# Nanobody designs against Type-4 uracil-DNA glycosylase

Target sequence: MERTDGIDVVECERCPALVDCRSRIVNGHGPVDADVALVGEAPGANEDREGRPFVGRSGDVLDEALGAAGIPRETVRIINCVRCRPPDNRDPHEEELANCRPYLDAEVDAVDPEALVTLGKVPAEHLLDRSVGVTDEAGEVYDARIAGAPRRVVVSVHPAATLYDPSQREALDRALERAADLAGESESGQSRLGEF

Starting nanobody: EVQLVESGGGLVQPGGSLRLSCAASGFTFEDNPMSWVRQAPGKGLEWIGRILRVGFPLYNPSLKSLVTISRDNSKNTLYLQMNSLRAEDTATYYCATTTKKPRSPLDFDYWGQGTTVTVSS

Structure prediction before any mutation:
Amino acid sequence: MERTDGIDVVECERCPALVDCRSRIVNGHGPVDADVALVGEAPGANEDREGRPFVGRSGDVLDEALGAAGIPRETVRIINCVRCRPPDNRDPHEEELANCRPYLDAEVDAVDPEALVTLGKVPAEHLLDRSVGVTDEAGEVYDARIAGAPRRVVVSVHPAATLYDPSQREALDRALERAADLAGESESGQSRLGEF
Amino acid sequence: EVQLVESGGGLVQPGGSLRLSCAASGFTFEDNPMSWVRQAPGKGLEWIGRILRVGFPLYNPSLKSLVTISRDNSKNTLYLQMNSLRAEDTATYYCATTTKKPRSPLDFDYWGQGTTVTVSS
């Protein structure tokens, strides 16, 4: 039986392989009113142990890149496409992504961010529903209808990519800078629902 | 113009159940989260919960076991099901929504007129 507490998932057994592997469900973290939300793929070993997204080596890279972009980590919402660690840190299967999608949608709807940043190929393709060349498209902004509303999706590489190829850091920086710009534009005074 | 009209209030005995409705017009209902709020006599406003655009409900933790929020987008109608009612649930119940990103649980642009629920022997 699935059980939630607000947007946090407390009990879920929809994905047998993930249930067998995980130590805990890793829910999103950060303010529920954030203007920028970062969407990753899945928890890794450190995230599974700690119960928070992006706390391992890729989380350290993300922290540094957020700092360089002038975005305090405590101001962003950080979420994953699936909330359970896959065996051997494999990519989630399409069925697993689909099983967890209602939770992702509820979280994005509740947070209602100005910008969604996809961190890596899996979240980009999952949210944009097409193939994405994340290196080539990093920093690009796409309009998509996600979680009941038009959303602006900023494509990025996964922070872990910079550990293997340091030149990828520029792509990560471009995406975070673009997200900050989008959040700032909204704060400069345009009505969001039009003029009733 | 945006209009929210609650109905279904009235007198109910303790332990009873009641379903409230909120008829909405003047905006694209399915594109907006919708909320329920209540105010007991002489008390402040109490947020009950919100139902998201995708149909996912969020509840005040203290009321979670007592209420169910749902929406029917084909009828532009928001619902509040209340069960096991007690005298402390006596209140005016409002539906509410906002056209901008809320900064707090009660930050709503539009409110209904309210419907009164009295729980009494």

All structures and binding outcomes here were predicted by computation; none was measured.

## The CDR3 loop

The first design made the swap p.Pro105Glu (numbering is sequential along each chain) at a binder proline with no steady target contact. It was predicted to bind better and became the incumbent. The glutamate found no partner either, but binder Lys101 gained packing against target Asp112, suggesting an indirect effect through loop shape.

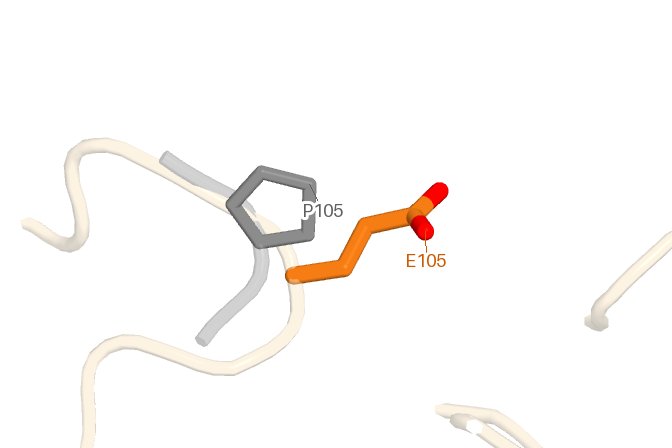
Close-up of p.Pro105Glu, with the old side chain gray and the new one orange; target residues, blue elsewhere, are too distant to appear. In every panel, a dashed line is a polar contact in that particular model; the discussion ignores those that don't recur across predictions.

## CDR2 and its neighbouring loops

The next design combined p.Asp31Trp, p.Arg53Asn and p.Val54Arg. Binder Asp31 had formed a salt bridge with target Arg145, and binder Arg53 with target Asp109 and Asp112, while the valine lay against target Asp105, Asp109 and Ala147. Predicted binding was far weaker, with no reliable placement. Losing the complementary charges was a plausible cause, though no swap was isolated.

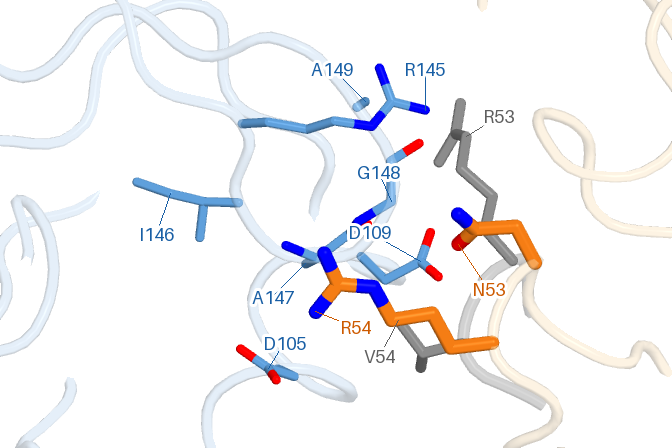
The swaps p.Arg53Asn and p.Val54Arg, overlaid on the incumbent's pose near target Asp105, Asp109 and Ala147.

Another design joined p.Arg50Val, p.Leu52Asn and p.Arg53Trp. Binder Arg50 had only grazed target Ala110, whereas the leucine, beside the salt-bridging Arg53, rested on the target helix at Ala106, Asp109 and Ala110. The predicted effect was strongly negative. No convincing complex emerged, perhaps because nonpolar packing and charge pairing were disrupted together.

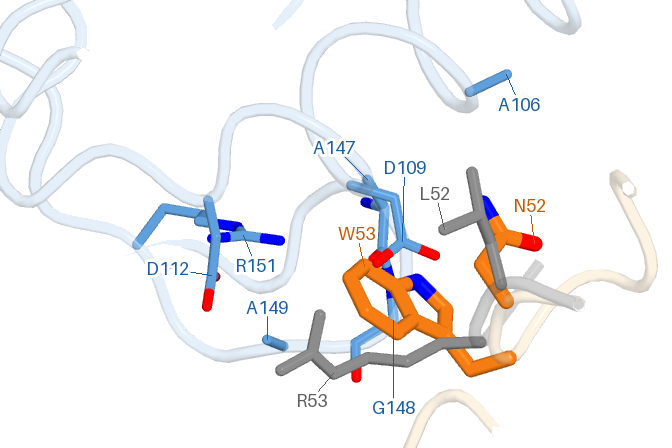
The swaps p.Arg53Trp and p.Leu52Asn, laid onto the incumbent's pose beside target Ala106, Asp109 and Asp112.

The swaps p.Leu52Asp, p.Phe56Thr and p.Leu58Ile changed that leucine, a phenylalanine touching target Thr4 and Ala106, and a leucine touching target Gly6. This design was predicted to bind far worse, and its position was uncertain. An aspartate could have repelled target Asp109, while threonine offered less packing surface.

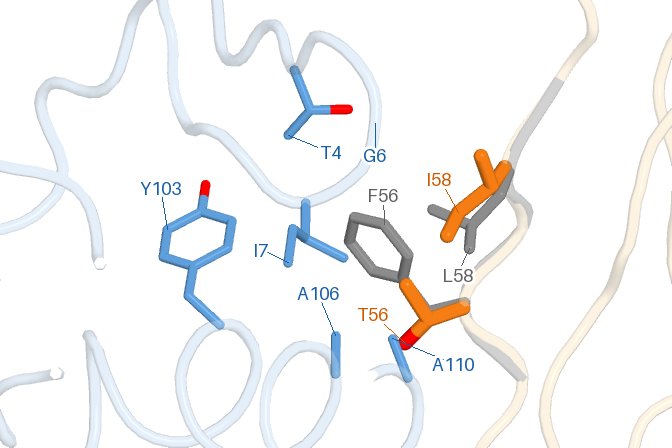
The swaps p.Phe56Thr and p.Leu58Ile, superimposed on the incumbent's pose near target Thr4, Gly6 and Ala106.

In CDR3, p.Ser104Arg replaced a serine that had no lasting target contact. The design was predicted to bind much more weakly and could not be placed with confidence. The contacts did not explain this result.

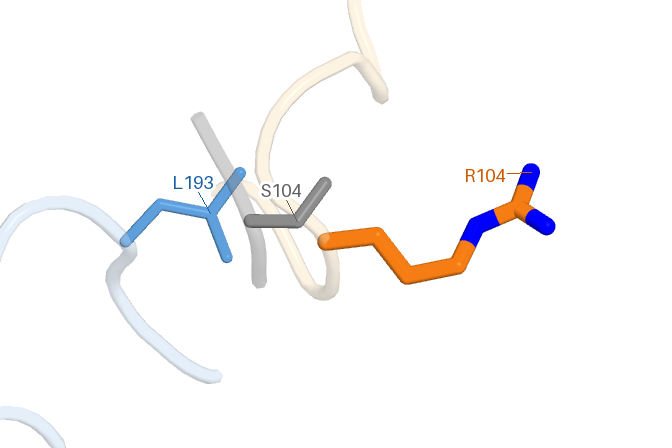
Close-up of p.Ser104Arg with target Leu193.

Back in CDR2, p.Arg53Lys, p.Val54Thr and p.Phe56Ile altered the residues covering target Asp109, Asp105 and Ala106. Predicted binding was far worse, leaving no dependable contacts to inspect. Lysine kept the charge but lacked arginine's broad hydrogen-bonding group, threonine added polarity, and isoleucine removed an aromatic ring; any of these might have mattered.

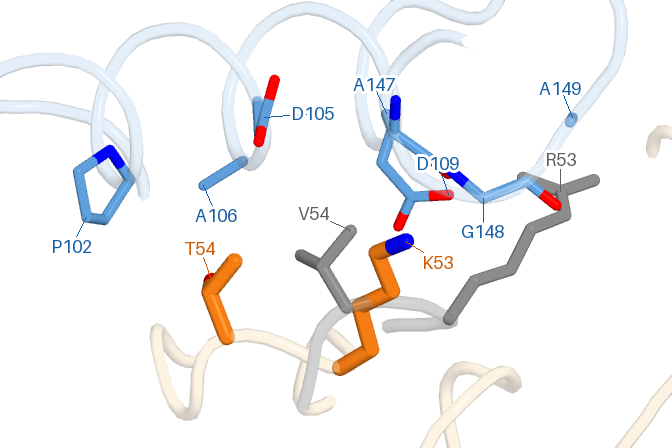
The swaps p.Arg53Lys and p.Val54Thr beside target Asp105, Asp109 and Ala147.

A related design put p.Arg53Lys with p.Arg50Ile and p.Leu58Tyr, changing the salt-bridging arginine and the residues near target Ala110 and Gly6. It was predicted to bind far more weakly, with no trustworthy pose. The shared lysine cast suspicion on that swap, but it was never tested alone.

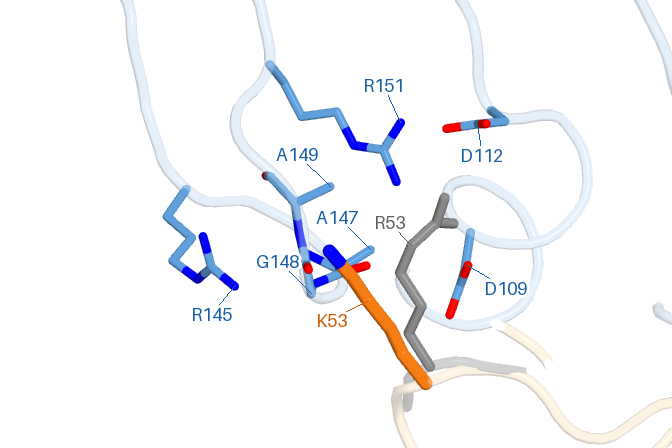
The swap p.Arg53Lys, overlaid on the incumbent's pose among target Asp109, Asp112 and Arg151.

On its own, p.Leu52Lys replaced the leucine lying on target Ala106, Asp109 and Ala110. The predicted effect was large and negative, and the binding geometry was unresolved. Despite the acids nearby, the two alanines probably formed a nonpolar patch that suited leucine better than a charged side chain.

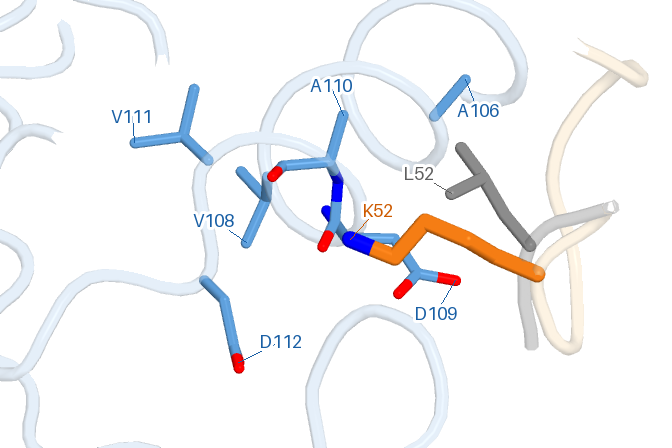
The swap p.Leu52Lys, laid onto the incumbent's pose against target Ala106, Asp109 and Ala110.

The single swap p.Arg53Tyr changed the arginine that paired with target Asp109 and Asp112 and leaned on target Gly148. This design was predicted to bind much worse and had no credible docking position. A neutral ring could not form those salt bridges, which likely accounted for the loss.

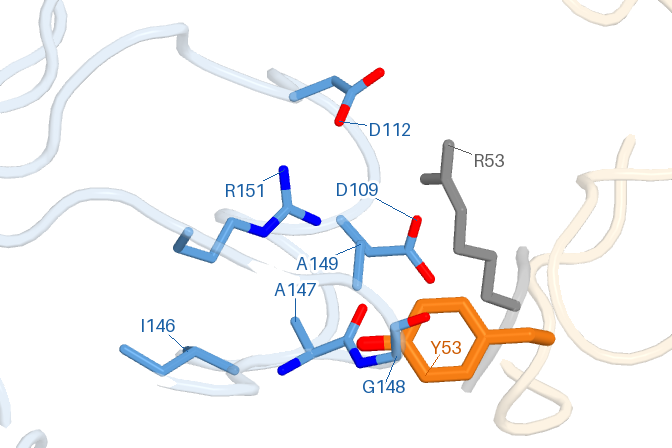
The swap p.Arg53Tyr, superimposed on the incumbent's pose near target Asp109, Asp112 and Gly148.

## The first residues of CDR3

With p.Thr99Ser, a methyl group was removed from a residue that had no steady target contact in the incumbent. The design was predicted to bind more tightly and became the incumbent, retaining p.Pro105Glu. The pose shifted, and the serine made a backbone-to-backbone hydrogen bond with target Arg192 and packed against target Leu193.

Binder Asn32 also reached that leucine, and binder Lys100 gained a backbone hydrogen bond to target Arg192, although the latter now sat near the like-charged binder Arg53. Removing threonine's branch may have let the loop settle against the target's C-terminal tail.

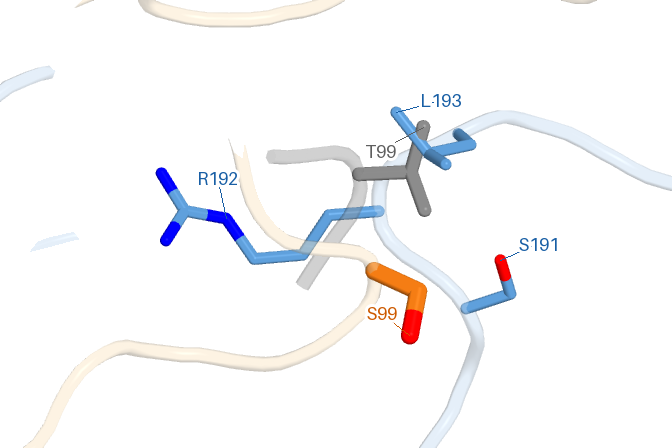
Close-up of p.Thr99Ser with target Ser191, Arg192 and Leu193.

Next came p.Asn32Val, p.Thr98Phe and p.Lys101Arg. The asparagine had touched target Leu193, and the threonine had brushed the same tail. The lysine had formed a salt bridge with target Asp35 and hydrogen bonds to the target backbone at Asp33, Ala34, Val111 and Asp112. Predicted binding was far weaker, with no well-defined complex. Arginine may have fitted poorly where lysine's compact tip had sat, though the other swaps could have contributed.

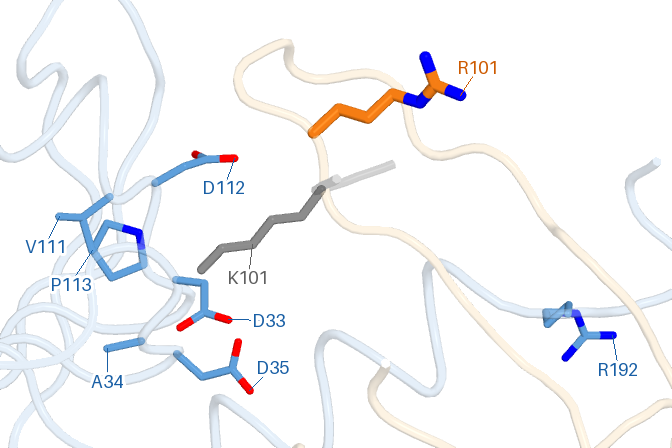
The swap p.Lys101Arg among target Asp33, Ala34, Asp35, Val111 and Asp112.

## The edge of CDR2

The swap p.Phe56Met exchanged the ring resting on target Thr4 and Ala106 for a flexible chain. The design was predicted to bind worse and was not kept. Methionine touched target Ile7 and Ala106, and binder Val54 also reached that alanine, but binder Lys64 lost its hydrogen bond to the target Thr4 backbone. The ring may have helped hold the target's N-terminal segment in place.

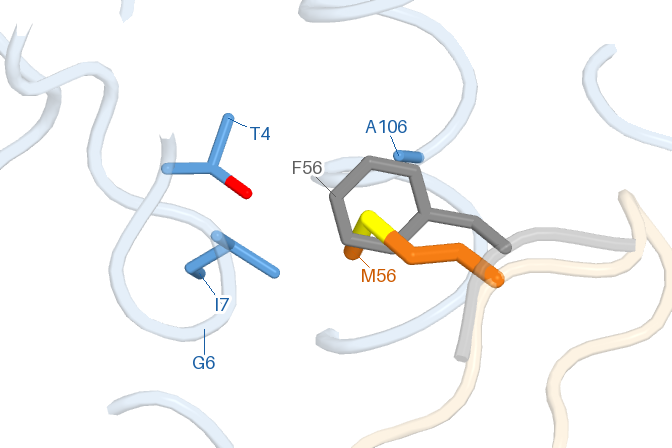
Close-up of p.Phe56Met with target Thr4, Gly6, Ile7 and Ala106.

## CDR1 and CDR3

One design combined p.Asn32His, p.Pro33Trp and p.Ser104Arg. The asparagine and proline had lain against target Leu193 and Arg192, respectively, while the serine had no steady partner. The predicted effect was positive, and all three swaps entered the incumbent.

The pose shifted again: binder Trp33 hydrogen-bonded to target Asp109 and packed against target Ala110, while binder Ser99 lost its tail contacts. Binder His32 and Arg104 made no stable contacts. Tryptophan, offering both a hydrogen-bond donor and a broad nonpolar face, was a plausible contributor, but no design isolated it. Since p.Ser104Arg alone had been strongly unfavorable, its effect apparently depended on context.

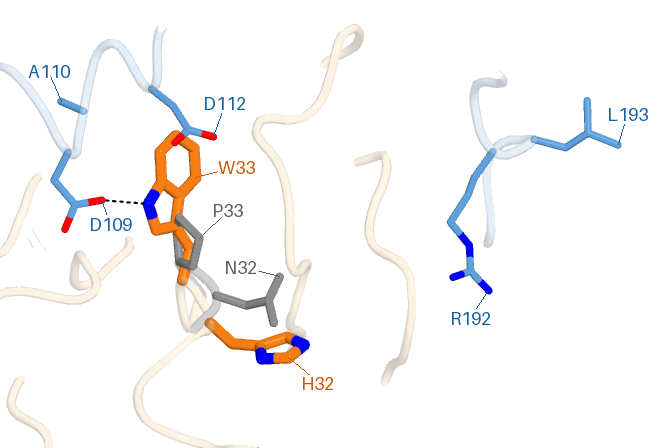
The swaps p.Pro33Trp and p.Asn32His with target Asp109, Ala110, Arg192 and Leu193.

The following design carried p.Trp33Asn, p.Leu106Tyr and p.Tyr110Asp. Of the old residues, only the tryptophan had consistently touched the target, at Asp109 and Ala110. This design was predicted to bind far worse, and its orientation was uncertain. Loss of the ring's packing, a reshaped CDR3, or both could have been responsible.

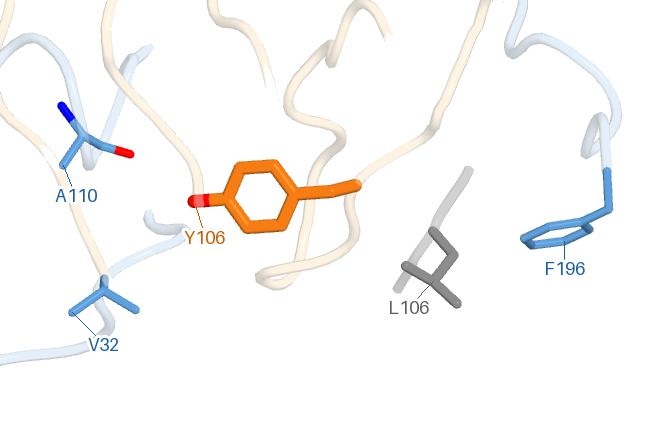
The swap p.Leu106Tyr, overlaid on the incumbent's pose near target Val32, Ala110 and Phe196.

The swaps p.Val54Thr, p.Arg103Gly and p.Glu105Gly changed the CDR2 valine lying against target Asp105, Asp109 and Ala147, plus two CDR3 residues without steady partners. The predicted effect was heavily negative, and no reliable arrangement emerged. The glycines may have loosened CDR3, while threonine placed a hydroxyl where a methyl had been.

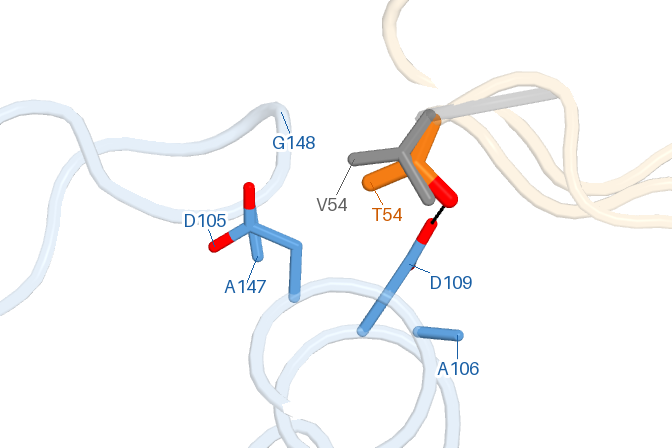
Close-up of p.Val54Thr with target Asp105, Asp109 and Ala147.

In p.Lys100Arg, the residue replaced had only skimmed target Asp112. The design was predicted to bind about equally well, so the incumbent stayed. The arginine formed a salt bridge with target Glu114, whose benefit may have been offset by the cost of shedding water and immobilizing a long side chain.

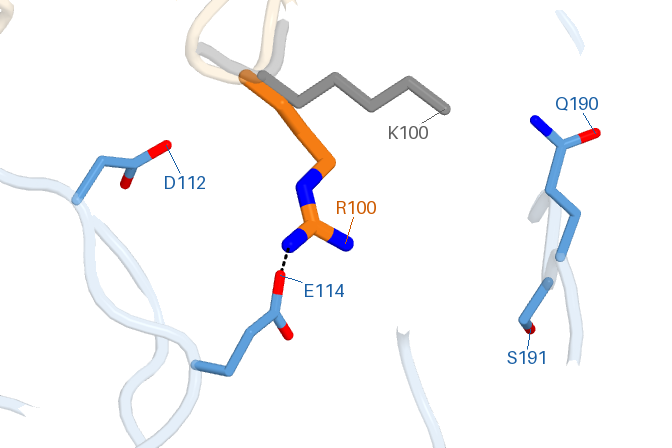
The swap p.Lys100Arg beside target Asp112 and Glu114.

## The whole interface

The best design carried p.Asn32His, p.Pro33Trp, p.Thr99Ser, p.Ser104Arg and p.Pro105Glu. It was predicted to bind far better than the starting nanobody, with a confidently modelled interface.

Its sequence: EVQLVESGGGLVQPGGSLRLSCAASGFTFEDHWMSWVRQAPGKGLEWIGRILRVGFPLYNPSLKSLVTISRDNSKNTLYLQMNSLRAEDTATYYCATTSKKPRRELDFDYWGQGTTVTVSS

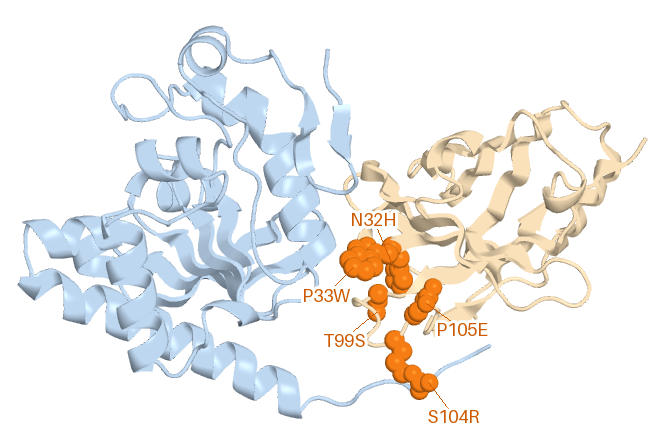
The final complex, with the target pale blue, the binder pale orange and side chains that differ from the start as orange spheres.

The predictions favored a binder that covered the target helix from Asp105 to Ala110 with nonpolar side chains: leucine at binder position 52, valine at 54 and tryptophan at 33, the last also hydrogen-bonding to target Asp109. At binder position 56, phenylalanine was preferred to methionine, with binder Leu58 and Lys64 also contacting the target's N-terminal segment.

Around that patch, they favored matched charges: binder Arg53 for target Asp109 and Asp112, binder Lys101 for target Asp35 and the nearby backbone, and binder Asp31 for target Arg145. Single swaps supported the choices at binder positions 52, 53 and 56; the others rested on contacts or combined swaps.

The predictions argued against a charge at binder position 52, an aromatic ring at 53, and wholesale changes to CDR2, even conservative ones. Every predicted gain came from CDR1 or CDR3 swaps that left CDR2 and binder Lys101 intact.